The binder covers a surface made mostly of beta strands, where hydrophobic side chains lie among polar ones and an arginine offers a positive charge. This surface belongs to a T9SS type A sorting domain-containing protein from Spirosoma, and the binder is a 73-residue minibinder. All structures and outcomes here are computed predictions, not measurements.

Target sequence: MKRLLIAPTFLLACAGAFAQVDVRTANITQSVLAGTVREDRAVDNLTAANVVEARATAHYMAGQSVTLQPGFVAQAGSVFLATIHPTTSILSAEPGTTLTVRAFPNPFETTTTVEYNLPESLRVTQTLMDANGRMVRQSDGQAVESAGTHRTLLDLSHLPVGVYLYQVETGKGSQVLRLMKK

Starting binder: MATFRFLPIATENDGRRVASFRLDYDGRSLLVSVDEDGDAEVFYNGIEYPYEDDPRLESIIDVARALARSVLN

Backbone model:
């Protein structure tokens, strides 16, 4: 007779960003007791090997990764949420911000032109990643580029169809553009 | 139980933000993308993967929508 594993139900809790002293790496070992709400943050990486009891809520936030180690359990009827806050300034990429990135055509079949606008002279690093997060190409980032519009022609004819991520990074902020190769 | 691997938040040309996740489902590695309005797209090998006839996958996509709301807001 095979035991059926009851999967924990993930419910969205509104992520209230109530700051506390942020550590670079957090290791969560203390269980979240029934009927309580717990929020834990790390700048880079958060790991958890605790129990989230029934009717408890746990929200874990990190800048790079949240890892659920062996021994982590979210019991049936708990609410567990993991959130990634990217380290780039694109979370504040509002209308009228200084760094903008677009690509034409997008979607594209073999080639596209990435256009970005610099608000001032900045050193720029451009990184292409595939849908697995693997870096495919990166510029050397040595040249200071003037304020204004810049264009990079991408020839991706040798790559599979799918989603790609294109990061334009400066010391004043970065943007990640979603590219769709058909 | 679904396992999501997060990718960096990205924008589209119109400035709308998109959260993307790798999802292992039925032996396939799917890409799930969810925008700020909760509109989800699922891809397998770069091609759209329909999920409306699969209630189990639809439930998993609802989890992805919840994660996207948390990350994008």
């Amino acid at each position: 007779m095979k035991r059926l594993l009851i999967a924990p139900t993930f419910l969205l809790a509104c992520a209230g960003a109530f700051a506390q002293v942020d550590v670079r790496t957090a290791n969560i070992t203390q269980s979240v007791l029934a009927g309580t709400v717990r929020e834990d943050r790390a700048v880079d990486n958060l790991t958890a090997a605790n129990v989230v009891e029934a009717r408890a809520t746990a929200h874990y936030m990190a800048g790079q990764s949240v890892t659920l180690q062996p021994g982590f359990v979210a019991q049936a009827g708990s609410v567990f949420l993991a959130t990634i806050h990217p380290t780039t300034s694109i979370l504040s990429a509002e209308p009228g911000t200084t760094l903008t990135v677009r690509a034409f055509p997008n979607p594209f079949e073999t080639t596209t032109t990435v256009e970005y606008n610099l608000p001032e002279s900045l050193r720029v690093t451009q990184t292409l990643m595939d849908a697995n997060g693997r870096m495919v190409r990166q510029s050397d980032g040595q040249a200071v580029e003037s304020a204004g519009t810049h264009r990079t022609l991408l020839d991706l004819s040798h790559l599979p169809v799918g989603v790609y991520l294109y990061q334009v990074e400066t010391g004043k902020g970065s943007q990640v553009l979603r590219l769709m190769k058909k | 139980m679904a396992t999501f691997r997060f990718l960096p938040i990205a924008t589209e040309n119109d400035g709308r933000r998109v959260a993307s996740f790798r999802l292992d489902y039925d032996g396939r590695s799917l890409l799930v993308s969810v925008d700020e309005d909760g509109d989800a797209e699922v891809f397998y090998n770069g091609i759209e993967y329909p999920y409306e006839d699969d209630p189990r996958l639809e439930s998993i996509i609802d989890v992805a929508r919840a994660l996207a709301r948390s990350v994008l807001n």

Each candidate makes one or more swaps in the incumbent, the best binder so far, and is compared with it. The starting binder is the first incumbent.

What does F6I/E41D do, given that binder F6 in the first strand rests against target I84, and binder E41 in the fourth forms a salt bridge with target R178?

Computed binding goes down, and the candidate cannot be placed reliably on the target, so its contacts are unknown. Both swaps keep the general chemistry but shorten the side chain. Lost reach is a plausible cause, though either swap could be responsible.

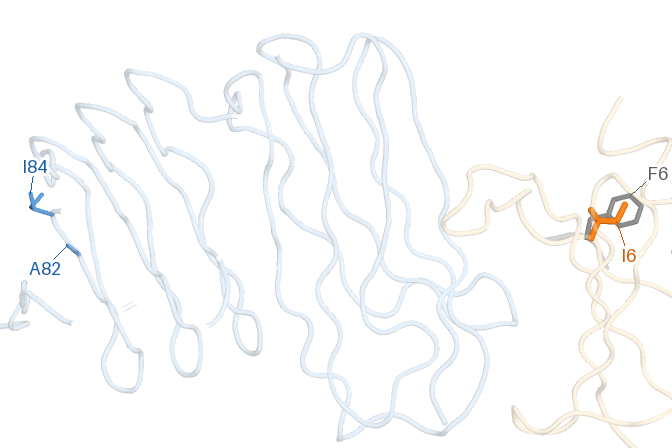
The F6I swap near target A82 and I84, with the old side chain in gray, the new one in orange and target residues in blue. The close-ups each come from a single predicted structure, whose polar contacts are dashed; the text goes by what most predictions agree on, which may be fewer bonds.

How does I9T/E12D fare, where binder I9 only brushes target L91 and V176, and binder E12, on the same first strand, pairs its charge with target R178?

It lowers computed binding and leaves the pose uncertain. Aspartate may be too short to meet the arginine well, or threonine may give up useful hydrophobic surface. The paired swaps cannot separate these ideas.

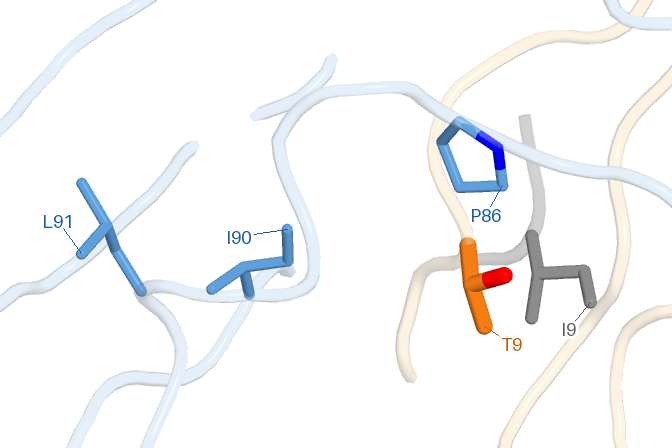
The I9T swap, with target P86, I90 and L91.

In the binder's first strand, F6 lies against target I84 and P8 against target L165. What follows from F6W/P8I?

Computed binding falls, with no dependable model of the complex. Both new residues are hydrophobic and larger than those they replace, so crowding at either site is a possible explanation.

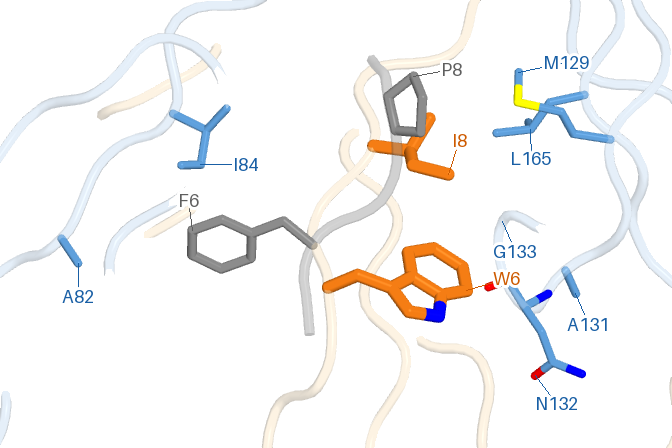
F6W/P8I laid onto the incumbent's pose, with target A82, I84, M129, A131, N132, G133 and L165.

What about A10L/R22I, where binder A10 sits against target V176 and R178, and binder R22 in the second strand grazes target A131 and N132?

Computed binding goes down, and the new contacts are unresolved. Leucine may not fit where a methyl group does, or isoleucine may be a poor partner for the target's polar N132.

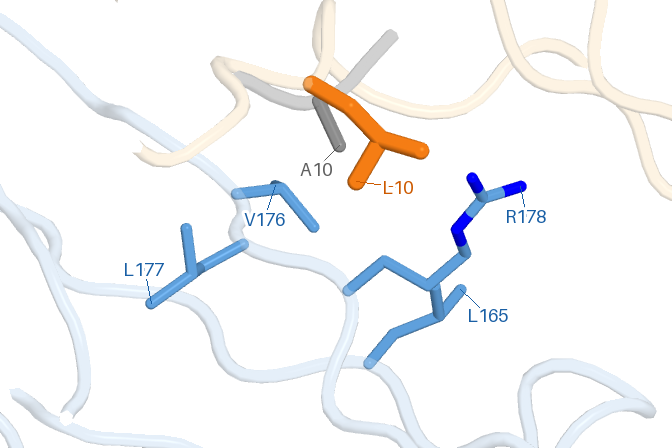
The A10L swap among target L165, V176, L177 and R178.

Binder R22 lightly touches the target loop at A131 and N132, while binder L31 in the third strand meets target V163. How does R22E/L31K compare with the incumbent?

Its computed binding is lower, and no trustworthy pose emerges. Putting a charged lysine against a valine is probably costly, although the charge reversal at binder position 22 could also contribute.

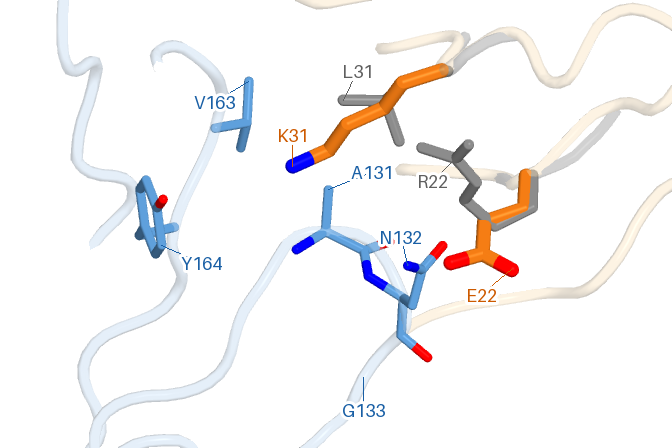
R22E/L31K laid onto the incumbent's pose, with target A131, N132, G133, V163 and Y164.

What happens with R5I alone, when binder R5 in the first strand makes only glancing contact with target N132?

Computed binding drops, and the binder's placement is uncertain. Isoleucine generally suits strands, so the loss may reflect a need for arginine's length or polar tip. The faint original contact does not explain it.

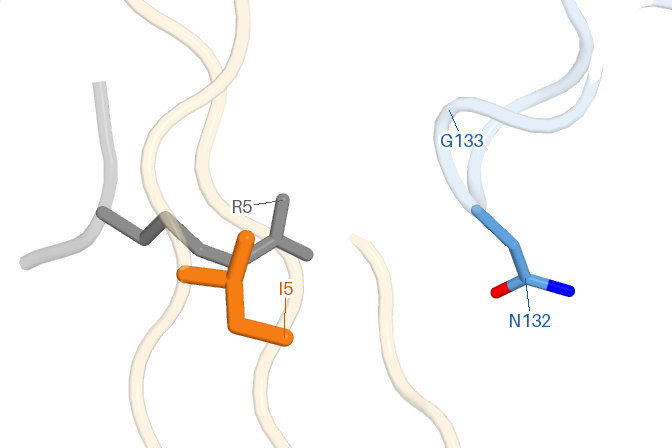
The R5I swap beside target N132 and G133.

And R5K, which replaces that same arginine at the fringe of target N132 with another positive residue?

Computed binding goes down here too, again without a reliable pose. Charge alone appears insufficient. Since both isoleucine and lysine lack arginine's flat, hydrogen-bonding guanidinium group, that group may be what matters. The starting binder remains the incumbent.

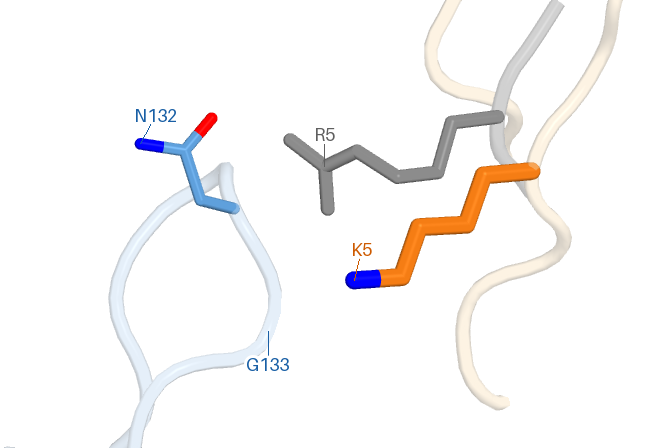
The R5K swap beside target N132 and G133.

Binder P8 rests on target L165, and binder A66 in the helix has no steady partner on the target. What does P8A/A66Q bring?

Computed binding goes up, and this candidate becomes the incumbent. Binder Q66 hydrogen bonds to the backbone of target F80 and A82 and lies against L81, while binder A8 only skims target L165 and V176. The pose also shifts. Binder M1 now meets target Q69, binder A2 pairs backbone to backbone with target L68, and binder T3 hydrogen bonds to target T67. In exchange, binder T11 loses its side-chain bond to the backbone of target V176 and its backbone pairing with target R178.

Glutamine plausibly spans a gap that alanine cannot, and removing proline restores a backbone NH and may let the strand lie more regularly. Neither swap can be credited alone.

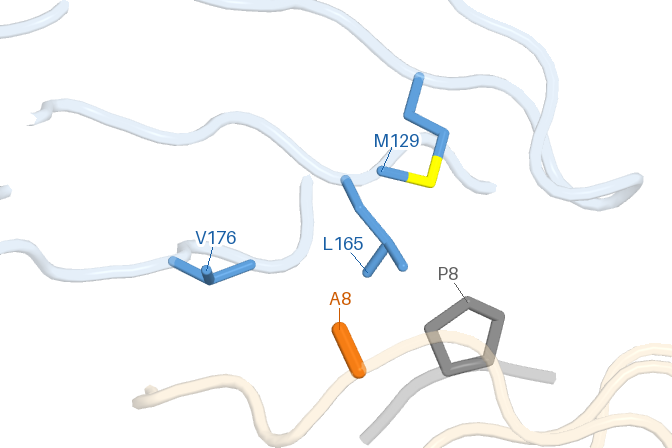
The P8A swap, with target M129, L165 and V176.

In this incumbent, binder S70 in the helix sits against target T83 and hydrogen bonds to the backbone of target I84. What is the effect of S70T?

Computed binding falls sharply, and the complex can no longer be modelled with confidence. Threonine keeps the hydroxyl but adds a methyl group, which suggests a tight site. Its branched side chain is also less suited to a helix.

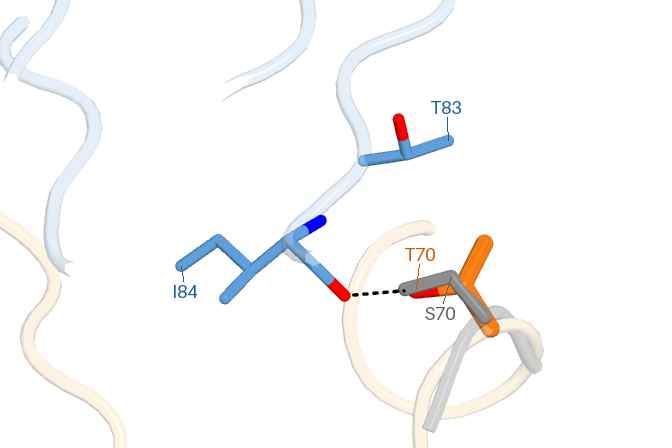
The S70T swap next to target T83 and I84.

How does V63A turn out, given that binder V63 in the helix is only just in contact with target L68, F80 and A82?

There is a large drop in computed binding, with no settled pose. Such light contacts do not account for the size of the loss. Valine may help fill a hydrophobic space or brace the helix against the binder's own sheet.

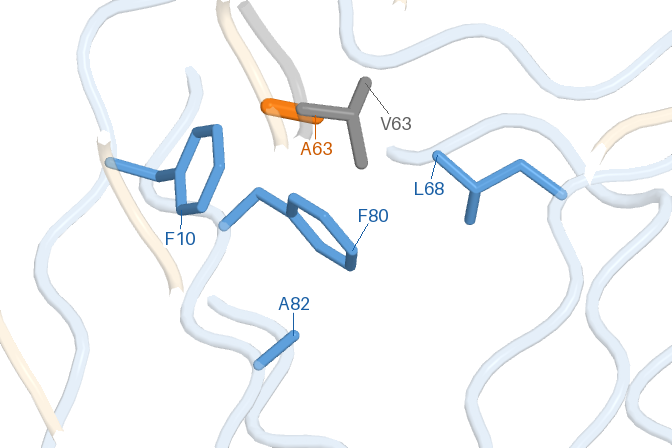
The V63A swap among target F10, L68, F80 and A82.

Binder F6 now pairs its backbone with target Q64 and lies against I84 and P86, while binder S70 engages target T83 and the I84 backbone. What comes of F6H/S70D?

Computed binding goes far down, and the contacts cannot be read reliably. Histidine is more polar than the hydrophobic patch probably prefers, and a charged aspartate cannot donate a hydrogen bond as serine can. The result fits the restrictive site suggested by S70T, but it isolates neither swap.

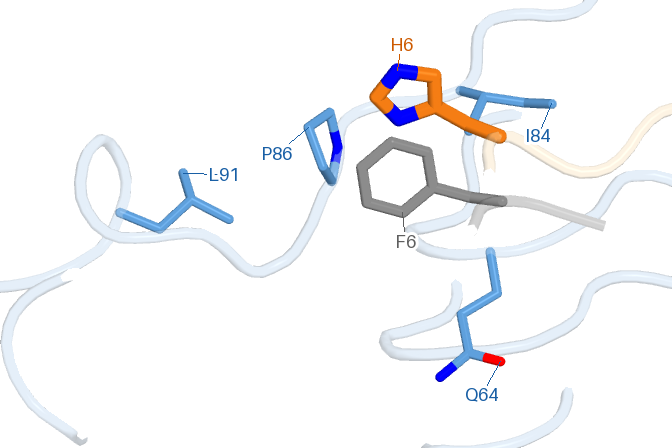
The F6H swap, with target Q64, I84, P86 and L91.

What does S20T/I60V do, where binder S20 in the second strand contacts target L165 and binder I60 in the helix has no consistent target contact?

Computed binding rises by a wide margin, and both swaps join the incumbent. Binder T20 still rests on target L165, binder V60 grazes target L4, and binder R5 gains contact with target S65. Threonine favors strands and offers the leucine an extra methyl group, while valine might adjust how the helix settles. These modest contact changes do not fully explain so large a gain, and each swap's share is unknown.

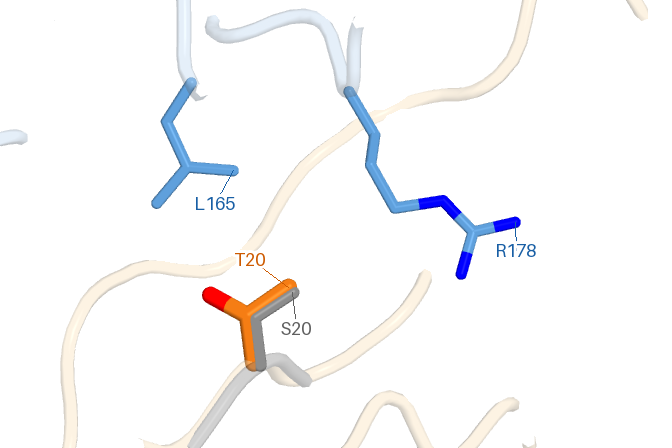
The S20T swap near target L165 and R178.

Binder L7 in the first strand also leans on target L165. Which way does L7R move the prediction?

Computed binding goes down steeply. Binder R7 contacts target N132 instead and hydrogen bonds to its backbone. Meanwhile binder R22 loses those same interactions with N132, and binder T20 loses target L165. The new arginine seems to displace an existing partner while breaking up a hydrophobic cluster, so a new hydrogen bond need not be a net gain.

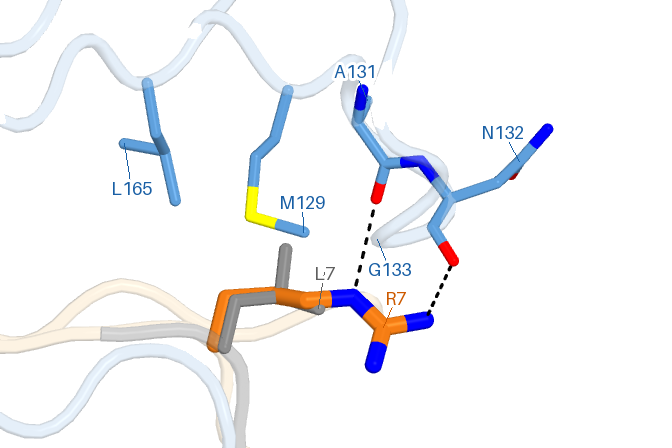
The L7R swap among target M129, A131, N132, G133 and L165.

What happens with S29H, at a third-strand binder serine that only brushes target N132?

Computed binding is essentially unchanged, and the incumbent stays. Histidine touches N132 just as lightly, probably because this position lies at the rim of the interface. Binder A10 loses its contact with target R178 at no evident cost.

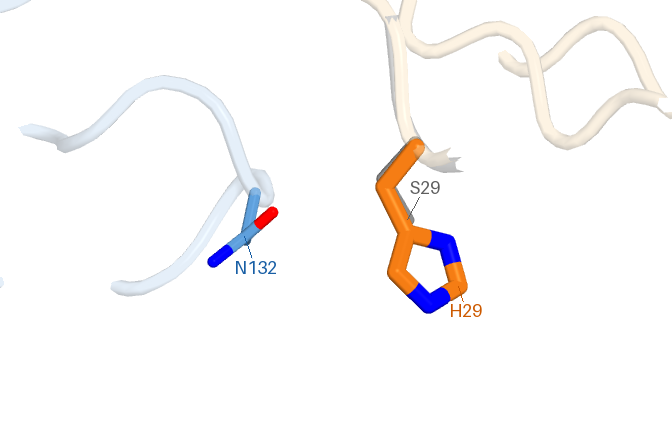
The S29H swap beside target N132.

Binder E12 lies along target R178 and forms a salt bridge with it, and binder L31 covers target A131 and V163. How does E12Y/L31Q perform?

Computed binding is much lower, and no dependable pose is found. Tyrosine removes a charge that complements the arginine, and glutamine puts a polar amide on a nonpolar patch. Either or both could explain the loss.

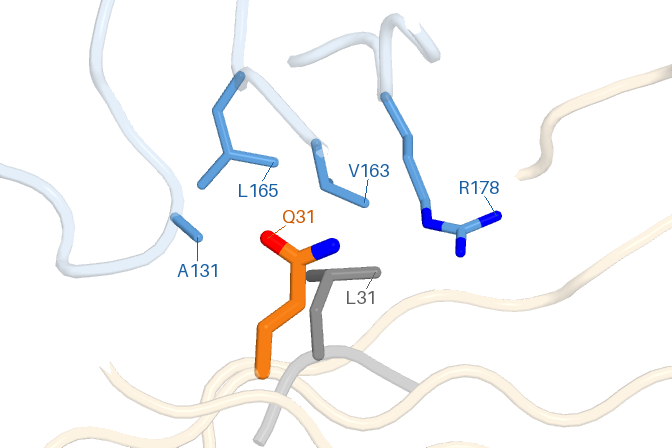
The L31Q swap, with target A131, V163, L165 and R178.

What does L31Y do by itself, replacing the binder leucine that covers target A131 and V163?

Computed binding goes up, making this candidate the incumbent. Binder Y31 keeps both partners, binder T11 regains its backbone pairing with target R178, and binder A10 loses its contact with that arginine. The aromatic ring probably covers the nonpolar patch more broadly. That reading fits the losses with lysine and glutamine here, although each of those comes with a second swap.

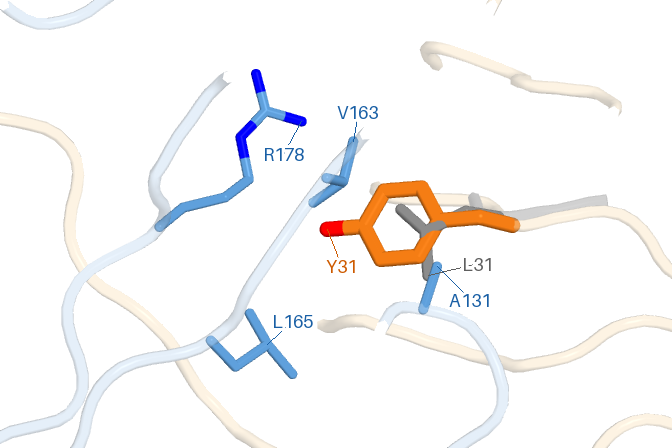
The L31Y swap, with target A131, V163, L165 and R178.

The best design overall carries P8A/S20T/L31Y/I60V/A66Q. Its computed binding is far above that of the starting binder, and its interface is predicted with confidence.

Final binder: MATFRFLAIATENDGRRVATFRLDYDGRSLYVSVDEDGDAEVFYNGIEYPYEDDPRLESVIDVARQLARSVLN

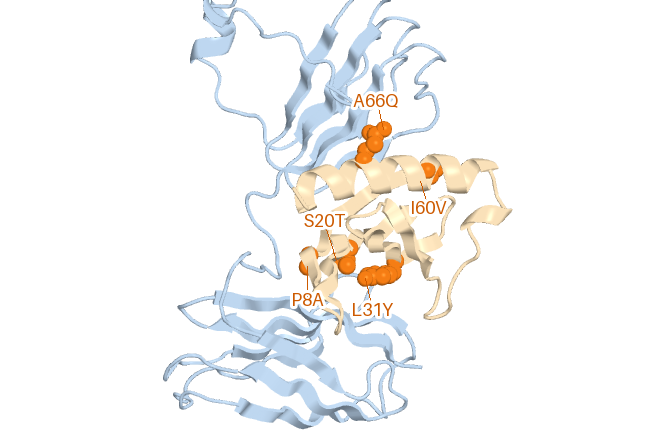
The whole final complex, with the target in pale blue, the binder in pale orange and the side chains that differ from the start as orange spheres.

Against this target, the predictions favor a binder whose first strand pairs with two stretches of target backbone: binder A2, F4 and F6 with target L68, V66 and Q64, and binder T11 with target V176 and R178. Around that strand they favor nonpolar surface, with binder F6 on target I84 and P86, binder L7 and T20 on target L165, and a tyrosine ring at binder position 31 over target A131 and V163. The best design also keeps binder E12 and E41 as acidic partners for target R178, and has small alanines at binder positions 8 and 10.

Along the binder's helix, the favored arrangement has a long hydrogen-bonding glutamine at 66 reaching the backbone of target F80 and A82, a small serine at 70 against target T83 and I84, and valines at 60 and 63. The support for A8 with Q66, and for T20 with V60, applies to each pair together.

The single swaps argue against putting arginine at binder position 7, enlarging S70, trimming V63 or replacing R5. With less certainty, the paired swaps argue against shortening or removing the glutamates that face the target's arginine, replacing binder F6, adding bulk at binder position 10, or placing a flexible polar side chain at binder position 31.